Reading a minibinder's interface with a siderophore-interacting protein

The surface this binder covers is a stretch of helix, largely nonpolar at its middle and charged at one end, together with neighbouring loops. It belongs to a siderophore-interacting protein from Cellulomonas, possibly a single domain of it.

Target: MGPGGGYTPDLTADHHLLAGDASALPAIAVSLERLGDAATGVAVIEVADRSEEVALHVPDGIALRWVHADGAPPGARLVEAVRALPWPDGRVHAFVHGEAGSVRELRRYLRVERGMAKEDLSISGYWRLGADDEGWRAGKRDWLRGIEDAETAAGLD

Starting binder, 87 residues: MKVTVYGPGYPEDSDNINIQFEVTFENGESLYLFLSYNPEKKSYTISVYKYGEEISKEEAKKLLKEEIPYASEEDKEIVKIILKLLQ

This is the structural model for those sequences.
Amino acid sequence: MGPGGGYTPDLTADHHLLAGDASALPAIAVSLERLGDAATGVAVIEVADRSEEVALHVPDGIALRWVHADGAPPGARLVEAVRALPWPDGRVHAFVHGEAGSVRELRRYLRVERGMAKEDLSISGYWRLGADDEGWRAGKRDWLRGIEDAETAAGLD
Amino acid sequence: MKVTVYGPGYPEDSDNINIQFEVTFENGESLYLFLSYNPEKKSYTISVYKYGEEISKEEAKKLLKEEIPYASEEDKEIVKIILKLLQ
Repeated sequence: MGPGGGYTPDLTADHHLLAGDASALPAIAVSLERLGDAATGVAVIEVADRSEEVALHVPDGIALRWVHADGAPPGARLVEAVRALPWPDGRVHAFVHGEAGSVRELRRYLRVERGMAKEDLSISGYWRLGADDEGWRAGKRDWLRGIEDAETAAGLD
Repeated sequence: MKVTVYGPGYPEDSDNINIQFEVTFENGESLYLFLSYNPEKKSYTISVYKYGEEISKEEAKKLLKEEIPYASEEDKEIVKIILKLLQ
């Protein structure tokens, strides 16, 4: 059982993408510590500003990129940064956690534009801007259906 | 010792409520604790990681108790809650 209720890095992947906001920091930190010294990839972490950056134990082959929201909507800078990454050759395994709207956009990008298989993605929305606990629970199934419908329309599963 | 609390989180795959803790020791090492609470069953799980590997609750309690003297009063209160959860 991994952090966030089920994530364990796929150590057979050629490259790793770890992307999230501050809510994903413990899970990303544990994942980075679990990856071996031969692991390659990138971790993109959005925090409010430089004062929220923390020390992490990062394999030499993984680039750590801090992204500062600086007042932008949560996840906006994260999405921009992930979309701007050069895309490597080989199989990528992606871990994406954070605000639900940004996670949905990143799932669409990775599945539709980059053609990643579902098995290579560990993606979860942890919170949603503007929703309280009851609002998030009430909308959860509609949110998941929206993602699945978009993937079906793009010819993915 | 410094304790940071993350959450609450609401995973898309369950009705659980997740709370996460980072406990940074004086030597710079950290424990990461993952609490998942099921409000319908009124039950929880908690797991503890060090160096990317899960450690036992007994080892986690030992490490936390050794660091308590170095904690602020606010952090001590959080650690006491964590210790109860690790029982």

All structures and binding outcomes here come from computation, and none has been measured. At the start, the binder's strands lay Y6, Q20, Y32, F34 and Y49 against the target, mostly around P26 and V30. Binder loop residue Y10 pairs backbones with target Y126, and the backbone of binder G52 hydrogen-bonds to target E33 and R34. Each trial edits the best design so far and is compared with it.

Problem. Where does the Q20→L variant stand relative to the starting design?

Solution. Far behind, by prediction. Q20, on the binder's second strand, packs against target P26; with leucine, no reliable pose emerges. Leucine is similar in size but cannot hydrogen-bond, so this site may need a polar group.

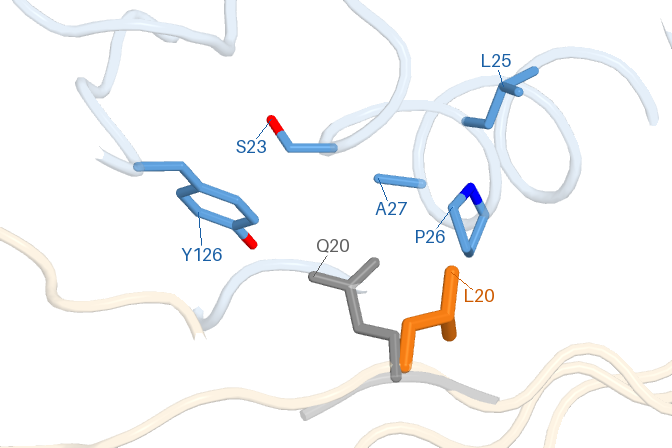
Q20→L near target S23, P26 and Y126, with the old side chain gray, the new one orange and target residues blue. Dashes in these pictures mark polar contacts in a single prediction; the discussion ignores those that don't recur across predictions.

Problem. Does E12→K/Y49→H strengthen the binder's hold?

Solution. No, predicted binding gets much weaker. Loop residue E12 only grazes target G125, while Y49, on the fourth strand, rests on target G2 and V30. The variant has no dependable placement. Either the reversed charge or the smaller ring could be responsible.

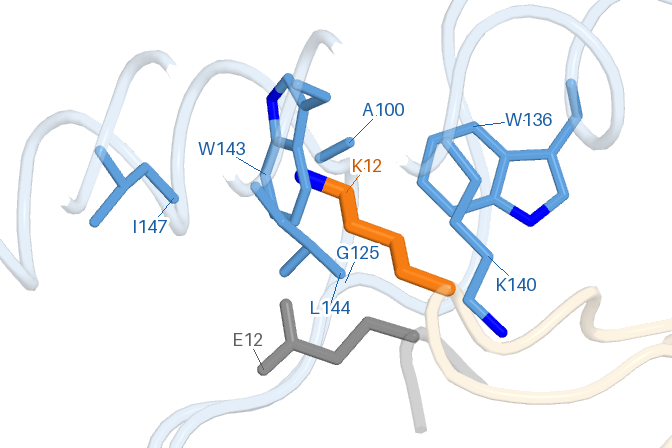
E12→K with target A100, G125 and K140.

Problem. In the model, does Y6→S tighten or loosen the complex?

Solution. It loosens it greatly. Y6, on the first strand, covers target L25 and P26, and with serine the binder finds no convincing position. A small polar side chain probably leaves that nonpolar patch bare.

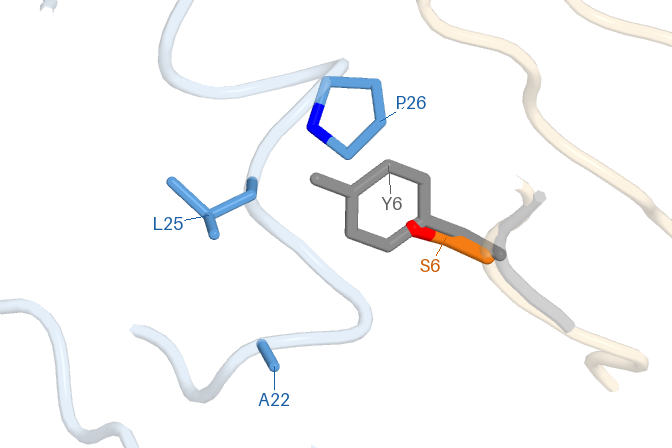
Y6→S beside target A22, L25 and P26.

Problem. Does P11→L/I17→L improve or worsen binding?

Solution. It worsens predicted binding. Loop residue P11 brushes target G125, and second-strand I17 has no steady partner. The leucines reach target P3 and H97 respectively, but in a different pose, so these contacts are not simple additions to the old interface.

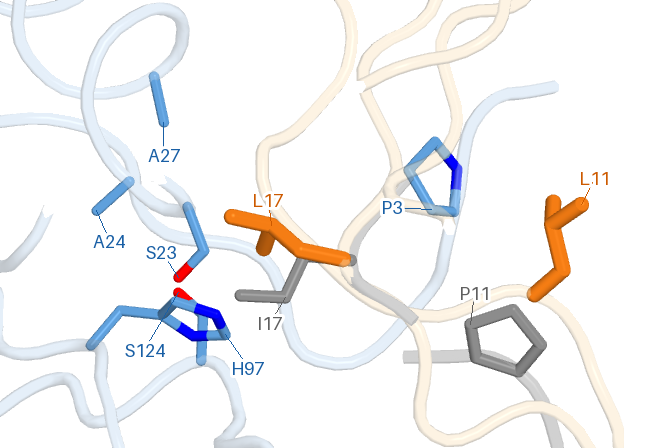
P11→L/I17→L with target P3 and H97.

Problem. Suppose Y10→S/G52→I is introduced. What happens to binding?

Solution. It is expected to weaken sharply, and no pose is trustworthy. Both loop positions originally bond through their backbones, Y10 to target Y126 and G52 to target E33 and R34. Side chains influence backbone shape, so either edit might disturb those bonds.

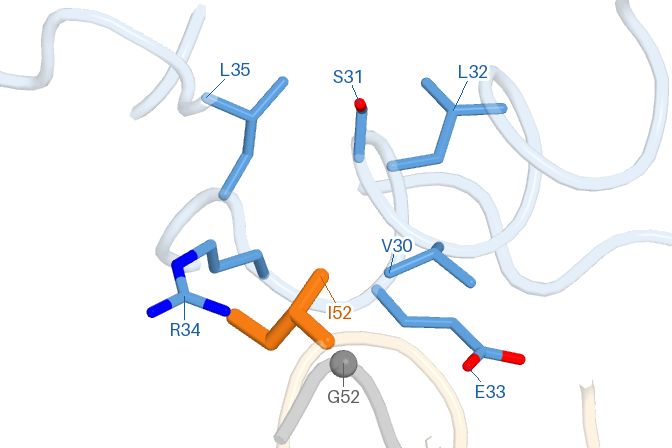
G52→I near target V30, E33 and R34.

Problem. Where does Y32→K stand against the best design so far?

Solution. Far behind in the model, which cannot settle on a pose. Y32, on the third strand, lies across target P26, A29 and V30. Lysine trades a broad ring for a flexible charged chain, probably a poor match for these nonpolar residues.

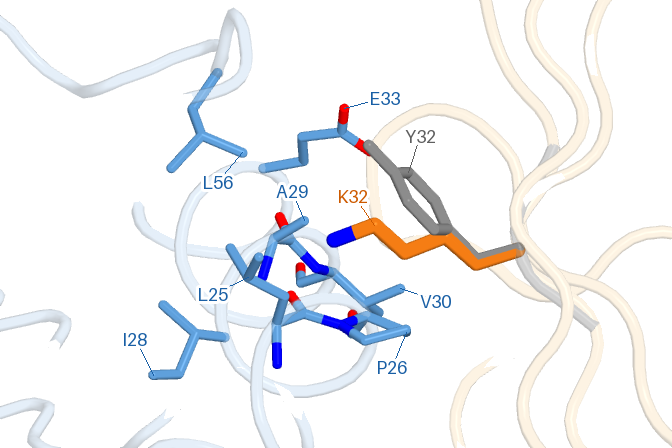
Y32→K facing target P26, A29 and V30.

Problem. Does K50→R/G52→V strengthen the hold on the target?

Solution. No, the computed hold is much weaker, with no credible placement. Loop residue K50 has no steady contact, and arginine keeps its charge. Suspicion falls on replacing the glycine beside target E33 and R34, though this pair cannot establish that.

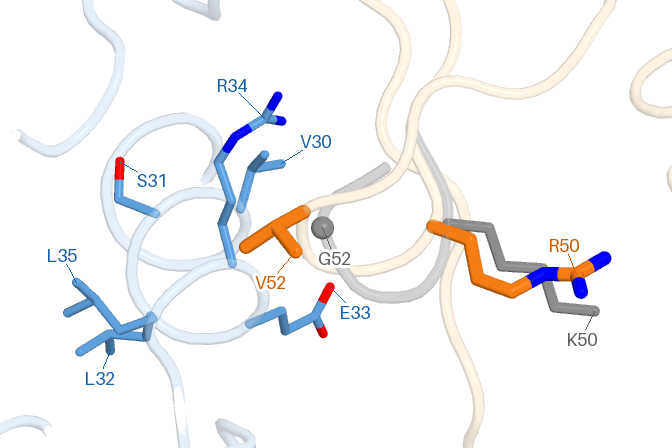
K50→R/G52→V near target E33 and R34.

Problem. Does G52→H alone tighten or loosen the modelled complex?

Solution. It loosens it severely. The pose that lets the G52 backbone bond to target E33 and R34 gives way to an uncertain one. This edit isolates the position: the loop probably needs glycine's backbone freedom, or lacks room for a side chain.

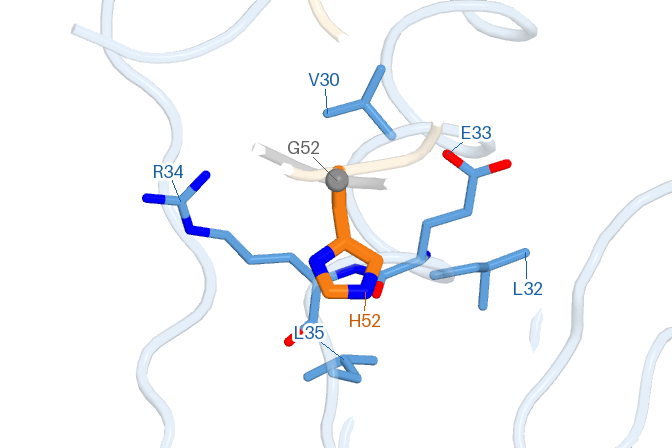
G52→H next to target E33 and R34.

Problem. Does E12→D improve or worsen binding?

Solution. The prediction worsens. Aspartate keeps the negative charge on a shorter side chain, and both versions of this loop residue just graze target G125. The contacts do not explain the loss.

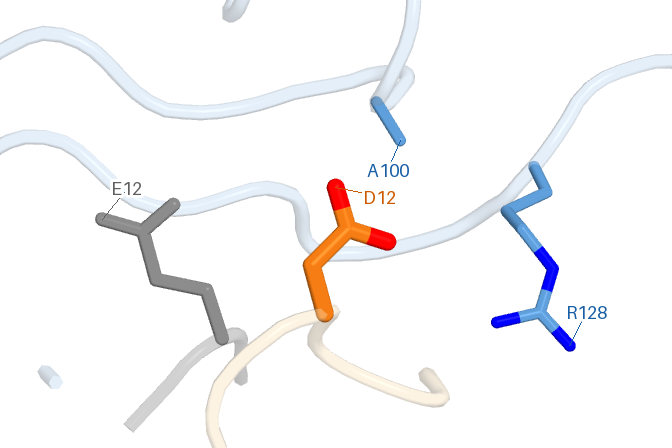
E12→D with target A100 and R128.

Problem. Suppose I17→V/E22→M goes into the second strand. What follows?

Solution. Binding is expected to improve greatly, and both edits are carried forward. Neither original residue has a steady contact. Now V17 lightly touches target D133 and R137, and M22 packs against target V54. A flexible nonpolar chain plausibly suits valine better than glutamate does, but the credit belongs to the pair.

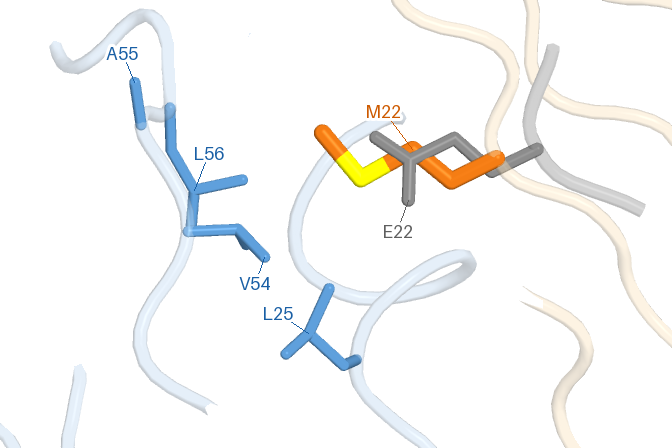
E22→M beside target L25, V54 and L56.

Problem. Where does M22→V/F34→M stand relative to this new best design?

Solution. Far behind, as computed. Binder residue 22 leaves target V54 for P26. On the third strand, F34 covers target G2, P3, P26, A27 and V30; methionine keeps only P26 and picks up G4 and Y7. The pose shifts, bringing binder V5 to target K140 and L144, and binder V17 to W143. These gains apparently cannot replace the original packing.

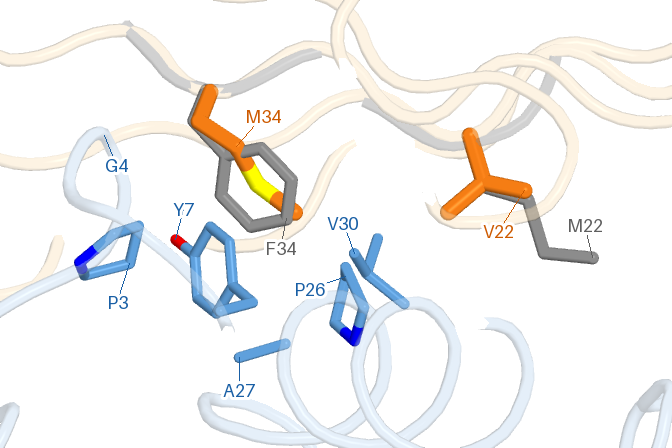
M22→V/F34→M with target G4, Y7, P26 and V30.

Problem. Does P39→D/G52→L strengthen binding?

Solution. No, predicted binding falls steeply and the pose becomes unreliable. Loop residue P39 has no steady target contact, whereas G52 supplies backbone bonds to target E33 and R34. The result fits a need for glycine, although the lost proline may contribute.

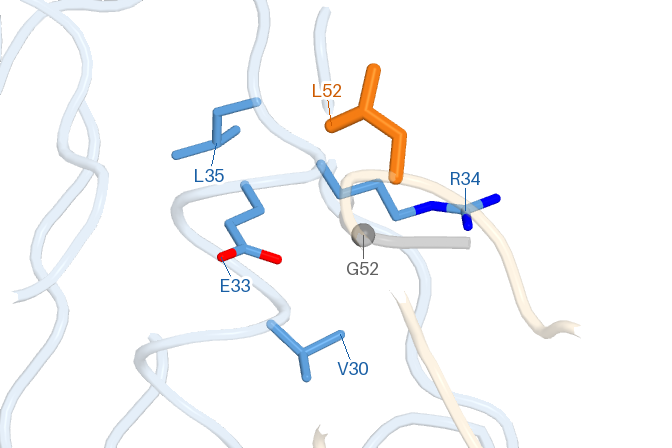
G52→L near target E33, R34 and L35.

Problem. In the model, does G9→F tighten or loosen the complex?

Solution. It tightens it, and the edit is kept. This loop glycine scarcely reaches target Y126, while phenylalanine packs on target S23, probably filling vacant space. Elsewhere, binder E12 gains a salt bridge with target R104, the binder G28 backbone bonds to target H57, and binder Y44 meets target A154. The benefit may therefore extend beyond the ring itself.

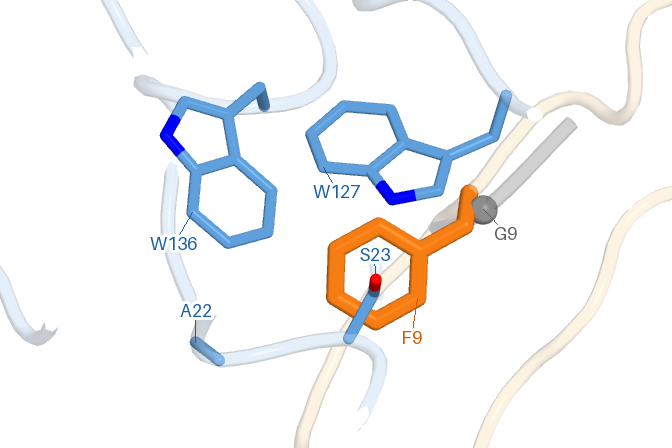
G9→F among target S23, W127 and W136.

Problem. Does Q20→H/Y44→K improve or worsen binding?

Solution. It improves predicted binding, and both edits stay. By now Q20 hydrogen-bonds to the backbone of target S23 as well as packing on P26. Histidine keeps both and adds packing on target Y126, offering a ring and the polar group that leucine lacks. On the fourth strand, K44 gives up the tyrosine's contact with target A154, while binder Y10 gains target D132. Histidine is the likelier cause, but it is not tested alone.

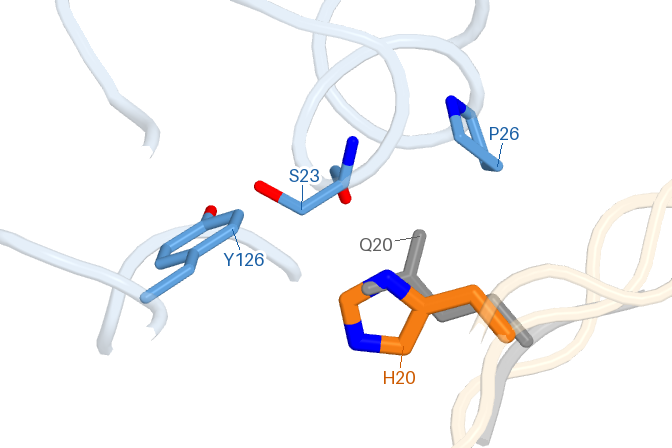
Q20→H with target S23, P26 and Y126.

Problem. Suppose K84→H is introduced. What happens to binding?

Solution. The model suggests little change, so the edit is not kept. K84, on the second helix, has no steady partner, and histidine only skims target E151 and T152. Binder E12 gains a salt bridge with target R128, without evident benefit.

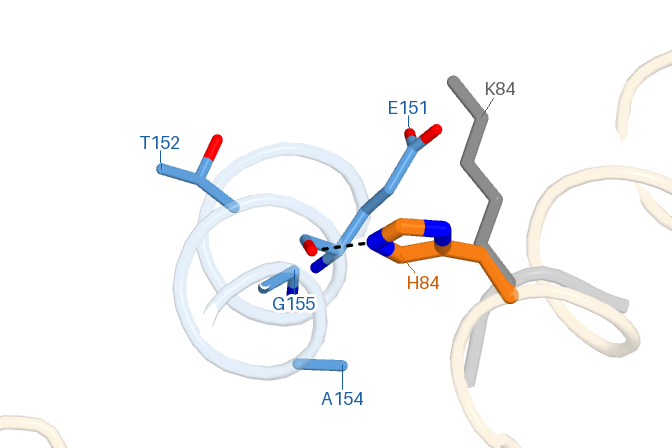
K84→H near target E151 and T152.

The best design overall carries G9→F/I17→V/Q20→H/E22→M/Y44→K. It is predicted to bind far better than the start, with a confidently modelled interface.

Final binder: MKVTVYGPFYPEDSDNVNIHFMVTFENGESLYLFLSYNPEKKSKTISVYKYGEEISKEEAKKLLKEEIPYASEEDKEIVKIILKLLQ

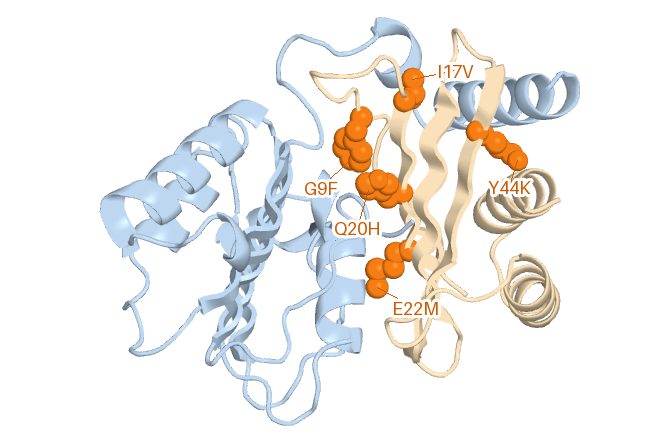
The final complex, with the target pale blue, the binder pale orange and side chains that differ from the start as orange spheres.

What does this target want? The predictions favor aromatic binder residues at 6, 32, 34 and 49, covering the nonpolar patch around target L25, P26 and V30. The evidence is direct for Y6 and Y32, and comes from paired edits for F34 and Y49. They favor phenylalanine at binder position 9, against target S23 and W127, and glutamate at 12, within reach of target R104. With support from paired edits, they also favor a hydrogen-bonding ring at 20 and a long nonpolar chain at 22, reaching target V54.

The predictions argue against serine or lysine in place of the core tyrosines, leucine at 20 and a shorter acid at 12. Binder position 52, whose backbone bonds to target E33, is best left as glycine: every variant that replaces it fares far worse in the model.